The target is a LuxR family transcriptional regulator from Caulobacteraceae.

Target sequence: MNANLLTPRQRESLSLARSGKTSQQIGCALGISPRTVDQYIGDACKRLGARNRAQAVAEAVLRGEI

Starting binder sequence: MSEKISKEELLEVVSDLISEAEKQGKDPEVFKKLFRKFYKLVREYMPDKLSQFKKLVESLPPEEAVDVVMIILKRLAEKAEAES

Folding the sequences together gives this model.
Amino acid sequence: MNANLLTPRQRESLSLARSGKTSQQIGCALGISPRTVDQYIGDACKRLGARNRAQAVAEAVLRGEI
Amino acid sequence: MSEKISKEELLEVVSDLISEAEKQGKDPEVFKKLFRKFYKLVREYMPDKLSQFKKLVESLPPEEAVDVVMIILKRLAEKAEAES
Repeated sequence: MNANLLTPRQRESLSLARSGKTSQQIGCALGISPRTVDQYIGDACKRLGARNRAQAVAEAVLRGEI
Repeated sequence: MSEKISKEELLEVVSDLISEAEKQGKDPEVFKKLFRKFYKLVREYMPDKLSQFKKLVESLPPEEAVDVVMIILKRLAEKAEAES
């Protein structure tokens, strides 16, 4: 259950954000638009209780999601 | 080898770091002290995550890095309290 807090795409997006990639670079890697990446990260923020993507990455690492 | 601090001391250190970071906006000296102490605590209490958190923090502007550090420090404090 803990590893299922995020969807696969949300998890993938945060893992790439952890590496320092921009939304454009993440979109290129995943074959999706940067706007869609921003949506995945925004949704992940809501699920993690994070206020921005850097906080979401940290929280996801702490919870074992990424 | 006597690097481990007590749970009570850990909670005090974390509380002081959080309070100082909240008060001091963009003071570069405060950022340096915060990050140095943060890395030391992560190395001692979450060594398996040190590389990931260091990489994350170093990839951010200092003000954003402080927010990330604050989240991680709060989790350390929660873990220490849960052990009591």

Every structure and binding outcome described here is a computational prediction, not a measurement.

## Round 1

Q: What does M46W+I72W do to the starting binder?

A: It is predicted to weaken binding greatly. Originally, loop residue M46 rests against target L62, and I72 in helix 4 meets target A58 and L62. With the tryptophans, the binder cannot be placed reliably. Their bulk may crowd this hydrophobic patch, though either could be responsible. The starting binder remains the working design.

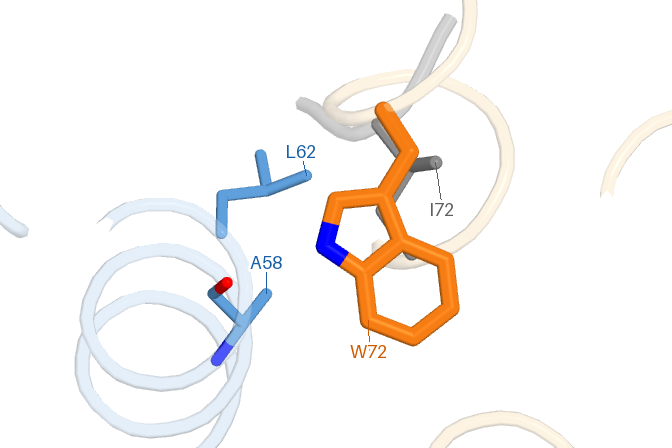
I72W near target A58 and L62, with the old side chain gray, the new one orange and target residues blue. The close-ups each come from a single predicted structure, whose polar contacts are dashed; some don't hold up in repeat predictions, and the text doesn't count them.

## Round 2

Q: How does K55R+L56S, in helix 3, fare?

A: It comes out far behind in the prediction and is dropped. Binder K55 only grazes target S19, while L56 covers target A58; the variant has no dependable binding position. Arginine keeps the positive charge, so replacing hydrophobic leucine with small, polar serine is the likelier cause.

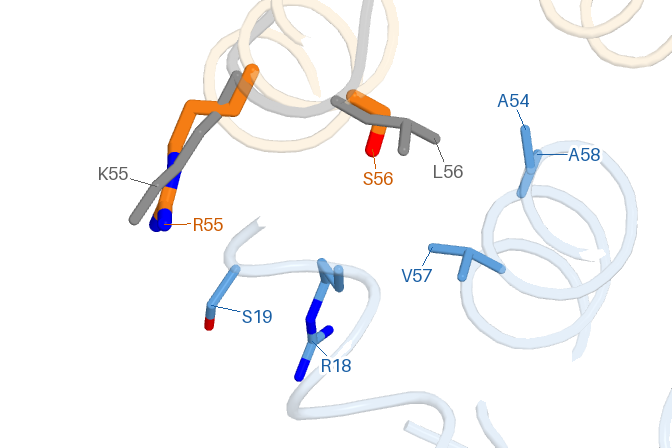
L56S and K55R, laid onto the earlier pose, near target R18, S19 and A58.

## Round 3

Q: What follows from I18F+K49A?

A: The pair is predicted to be deleterious and is not kept. Binder I18, in helix 1, has no lasting target contact, whereas K49, in helix 3, lies against target V61. The variant's placement is uncertain. Alanine may be too short to cover V61, or phenylalanine may disturb the binder's fold.

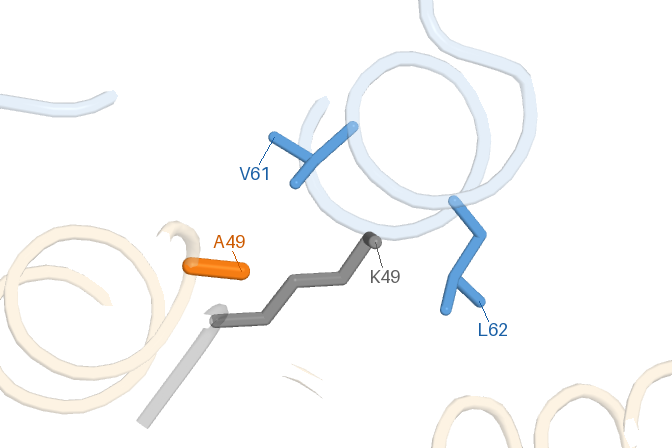
K49A near target V61 and L62.

## Round 4

Q: What happens with Q52G in helix 3?

A: Predicted binding weakens, so glutamine stays. Q52 hydrogen-bonds to target R18, and with glycine no trustworthy arrangement emerges. Glycine removes the whole side chain and tends to loosen helices, so the missing hydrogen bond need not be the cause.

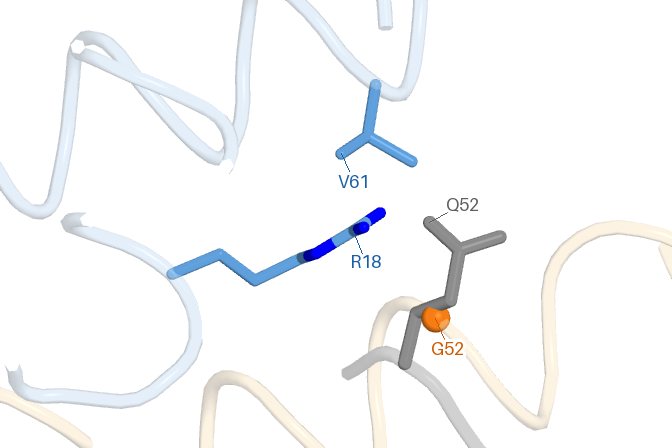
Q52G near target R18 and V61.

## Round 5

Q: What is the effect of K49M+Q52L?

A: It is predicted to be neutral, and the working design stands. Methionine keeps the contact with target V61, while leucine leans against target R18 in place of the hydrogen bond. Binder D67 gains a salt bridge to target R51, and binder F53 loses touch with V61. Nonpolar contact apparently can serve at both positions.

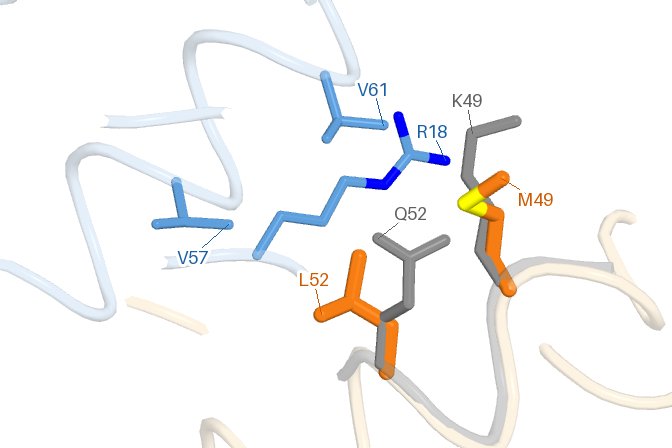
Q52L and K49M near target R18, V57 and V61, with the old binder laid onto the new pose.

## Round 6

Q: How does I71Y, in helix 4, compare?

A: It is predicted to strengthen binding and joins the working design. Isoleucine meets only target Q55; tyrosine extends across Q55, A58 and E59 and hydrogen-bonds to E59. A broad ring with a polar tip seems to suit this partly polar surface. Binder K49, Q52 and F53 also gain contacts with target L62, V61 and A58, respectively.

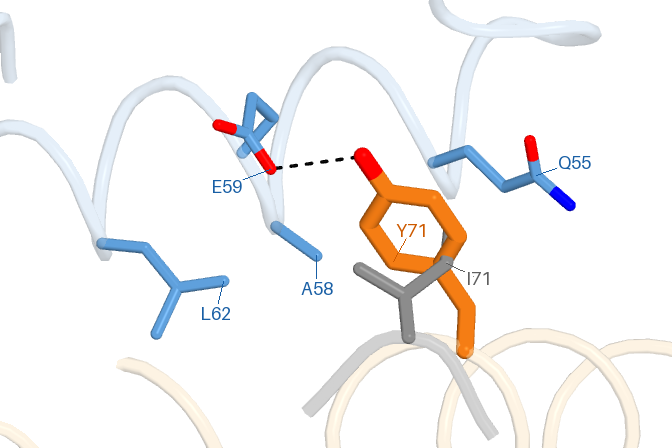
I71Y near target Q55, A58, E59 and L62.

## Round 7

Q: What does Q52H do?

A: The prediction is essentially unchanged, and Q52 is retained. Histidine reproduces what glutamine now does, hydrogen-bonding to target R18 and nestling against R18 and V61, which probably explains the tie. Binder K49 adds a hydrogen bond to the backbone of target V61, without evident benefit.

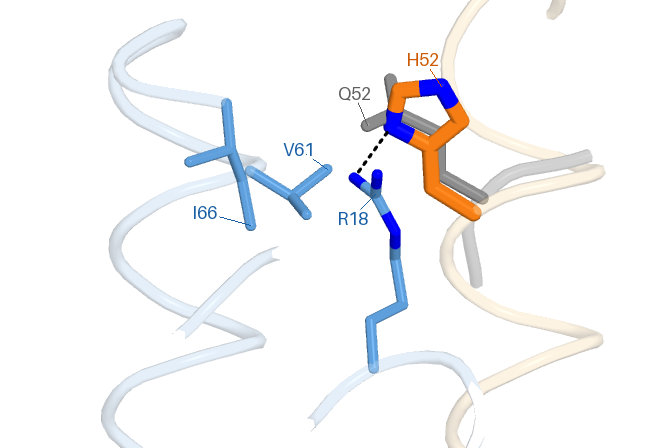
Q52H near target R18, V61 and I66.

## Round 8

Q: Where does I72L+R75A, in helix 4, land?

A: It comes out behind in the prediction and is set aside. Leucine preserves the contact with target A58, although binder F53 loses its own. R75 lies along target E59 and L62 and forms a salt bridge with E59; alanine merely brushes L62. That loss plausibly outweighs removing a positive charge near target R63, though neither substitution is tested alone.

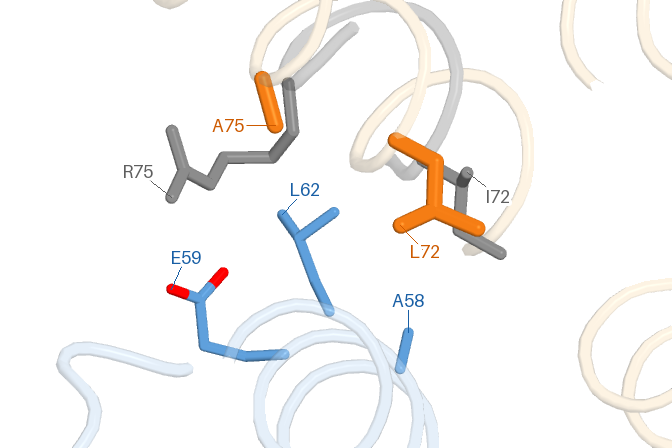
R75A and I72L near target A58, E59 and L62.

## Round 9

Q: What comes of V68W in helix 4?

A: It is predicted to be strongly deleterious, so valine stays. V68 sits against target A54, and with tryptophan the model finds no convincing complex. Alanine's tiny side chain lets the helices approach closely, probably leaving too little room for a double ring.

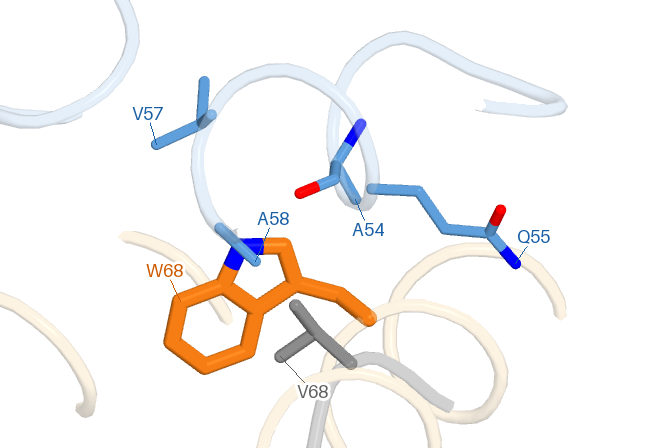
V68W near target A54, Q55, V57 and A58.

## Round 10

Q: How does the binder respond to K49L+L56I?

A: The pair comes out level in the prediction and is not adopted. Isoleucine covers target V57 and A58 as leucine does, and L49 keeps target V61 but loses L62. Binder F53 and Y71 slip away from A58. Retaining hydrophobic bulk at both substituted positions appears sufficient.

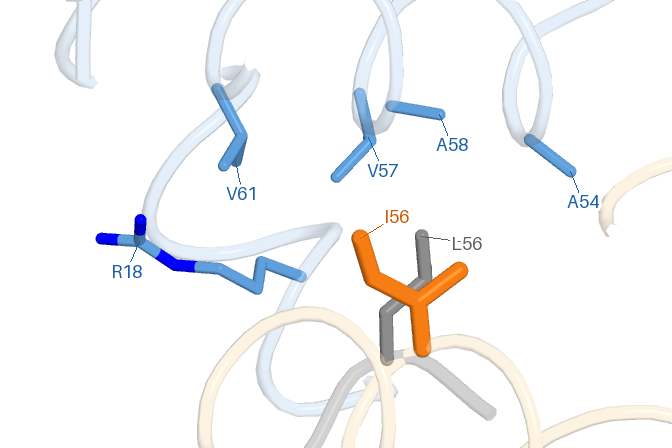
L56I near target A54, V57, A58 and V61.

## Round 11

Q: What about M46I+Q52V?

A: Its predicted effect is neutral, leaving the working design as it is. I46 scarcely reaches target L62, where methionine makes firm contact. V52 still meets target R18 and V61 but cannot hydrogen-bond to R18. As in round 5, that bond looks dispensable, and the loop's contact seems secondary.

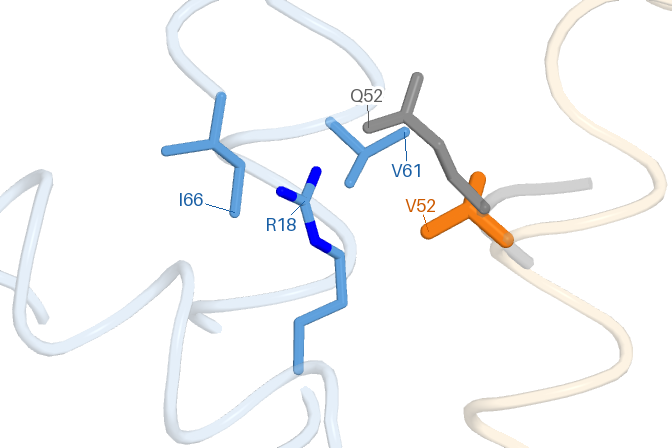
Q52V near target R18, V61 and I66.

## Round 12

Q: What does F53W+Y71N bring?

A: Binding is predicted to weaken sharply, and the pair is discarded. F53, in helix 3, fits against target A58, V61 and L62, while Y71 spans target Q55, A58 and E59. The variant cannot be positioned with confidence. Tryptophan may overfill its space, asparagine may cover too little surface, or both.

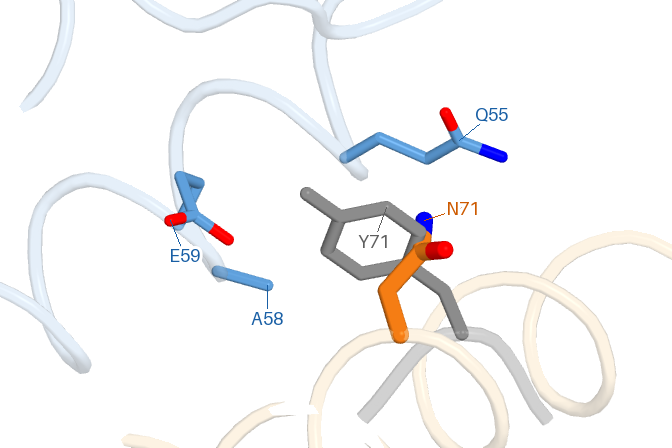
Y71N, laid onto the earlier pose, near target Q55, A58 and E59.

## Round 13

Q: What does K55R do by itself?

A: It is predicted to be neutral, and K55 remains. Lysine just skims target R18; arginine puts its positive charge near that positive side chain, offering no attraction. This tolerance points to L56S as the cause of the setback in round 2, although the working design has since changed.

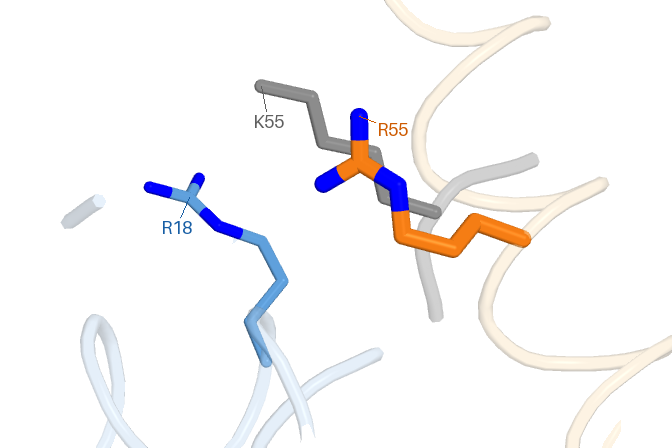
K55R near target R18.

## Round 14

Q: How does V13K+S59N turn out?

A: It comes out ahead in the prediction, and both substitutions enter the working design. Position 13, in helix 1, has no persistent target contact either way. In helix 3, serine only grazes target R18 and G20, whereas the longer asparagine settles against S19 and G20. Binder K49 gains a hydrogen bond to target V61's backbone, while F53 loses target A58. Asparagine's reach may help, but an indirect effect of V13K is also possible.

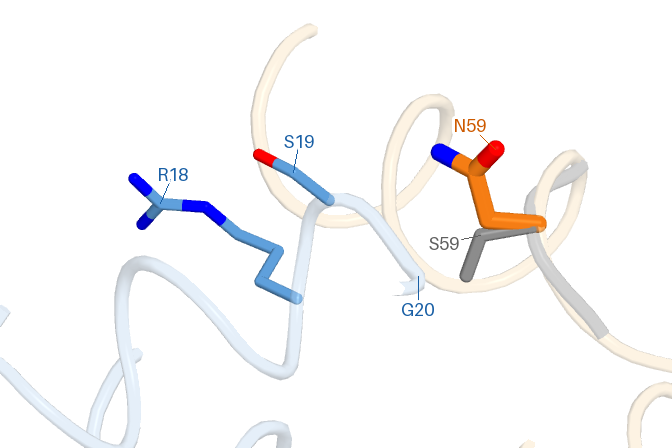
S59N near target R18, S19 and G20.

## Round 15

Q: What happens with L60F, in the loop after helix 3?

A: It is predicted to be deleterious, so leucine is kept. Both side chains touch target A54. Binder N59 gains a hydrogen bond to target R18's backbone, but binder K55 loses its contacts with target R18 and S19. The larger ring may nudge helix 3 out of position.

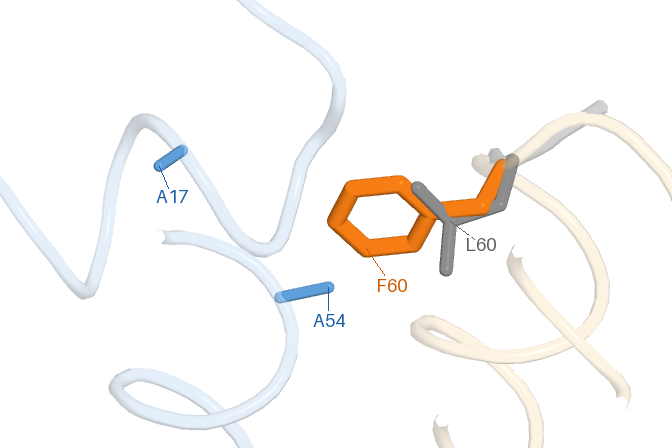
L60F near target A17 and A54.

## Round 16

Q: What is the result of K49E+R75Y?

A: The variant falls far behind in the prediction and is dropped. E49 still touches target V61 but loses L62 and the hydrogen bond to V61's backbone, which glutamate cannot donate. Y75 keeps target L62 but gives up E59 and its salt bridge. Binder N59 also leaves target S19. Removing positive charge and adding negative charge probably suits the area around E59 poorly, though each substitution's share is unknown.

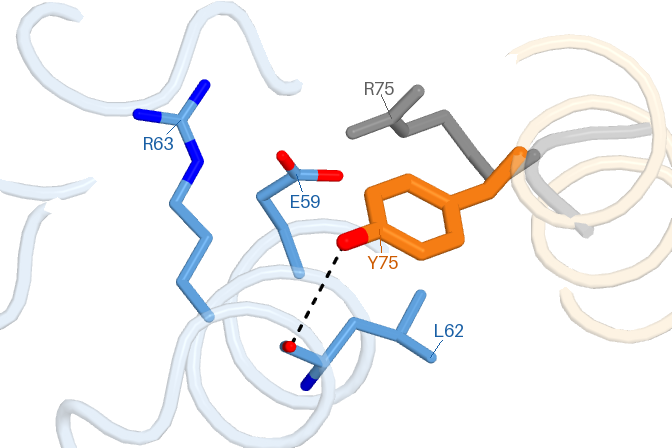
R75Y near target E59, L62 and R63.

## Round 17

Q: How does Q52A+L56V perform?

A: It is predicted to weaken binding and is not carried forward. Alanine still meets target R18 and V61, without the hydrogen bond. Valine keeps target V57 and picks up R18 but loses A58. Binder N59 gains a hydrogen bond to R18's backbone, while K55 loses target S19. Since other variants tolerate losing Q52's bond, reduced bulk at one or both positions is the likelier explanation.

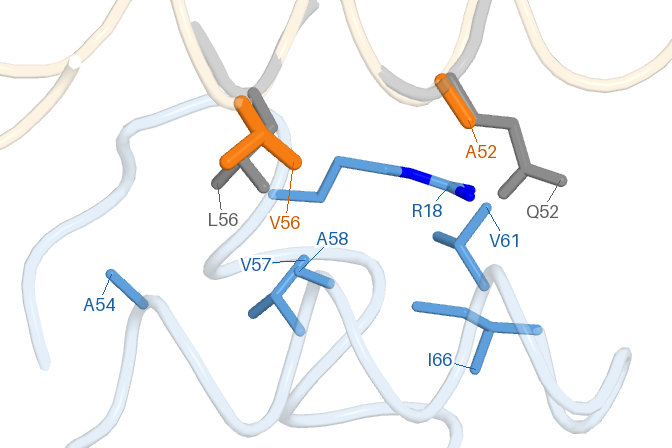
L56V and Q52A near target R18, V57, A58 and V61.

## Round 18

Q: What does K55E+K79M do?

A: The pair is predicted to be beneficial and becomes part of the working design. Binder K55 lies against target R18 and S19, with its positive charge close to R18's. Glutamate keeps those contacts and turns the repulsion into a salt bridge. Position 79, in helix 4, has no consistent target contact before or after. Charge reversal is the natural explanation, although K79M may contribute.

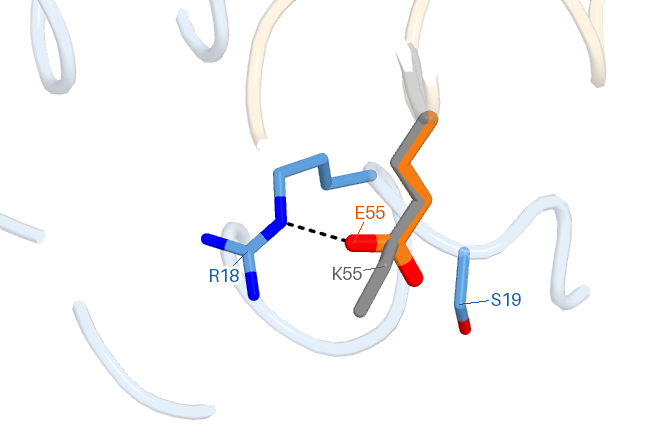
K55E near target R18 and S19.

## What the target wants

The best design carries V13K+K55E+S59N+I71Y+K79M and comes out far ahead of the starting binder, with a confidently predicted interface.

Final binder sequence: MSEKISKEELLEKVSDLISEAEKQGKDPEVFKKLFRKFYKLVREYMPDKLSQFKELVENLPPEEAVDVVMYILKRLAEMAEAES

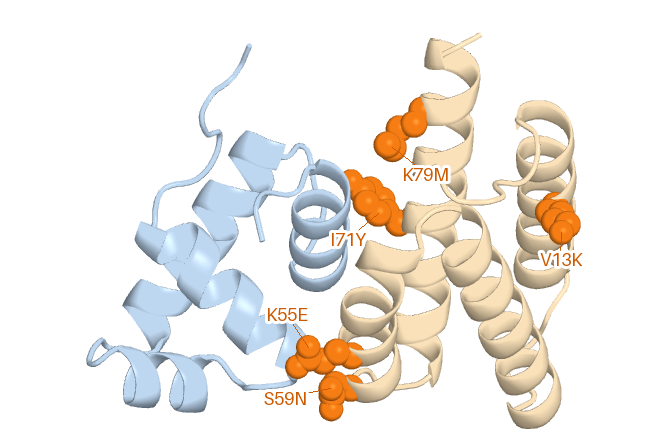
The final complex, with the target pale blue, the binder pale orange and side chains that differ from the start as orange spheres.

The predictions favor closely fitting hydrophobic side chains from helices 3 and 4 and the loop between them, covering target A54, V57, A58, V61 and L62. That means F53, leucine or isoleucine at binder position 56, and L60, V68 and I72.

Around this patch, they favor complementary polar groups: binder Y71 and R75 facing target E59, E55 facing target R18, and N59 beside target S19. Of these gains, only Y71's is established by a single substitution. Binder positions 49 and 52 are more permissive, accepting polar or nonpolar side chains with enough bulk to lie against target V61 and R18.

The predictions disfavor larger rings near target A54 and glycine at binder position 52. On the less certain evidence of paired substitutions, also avoid tryptophan in the hydrophobic patch, a smaller residue at 56 or 71, alanine or glutamate at 49, and loss of R75's salt bridge.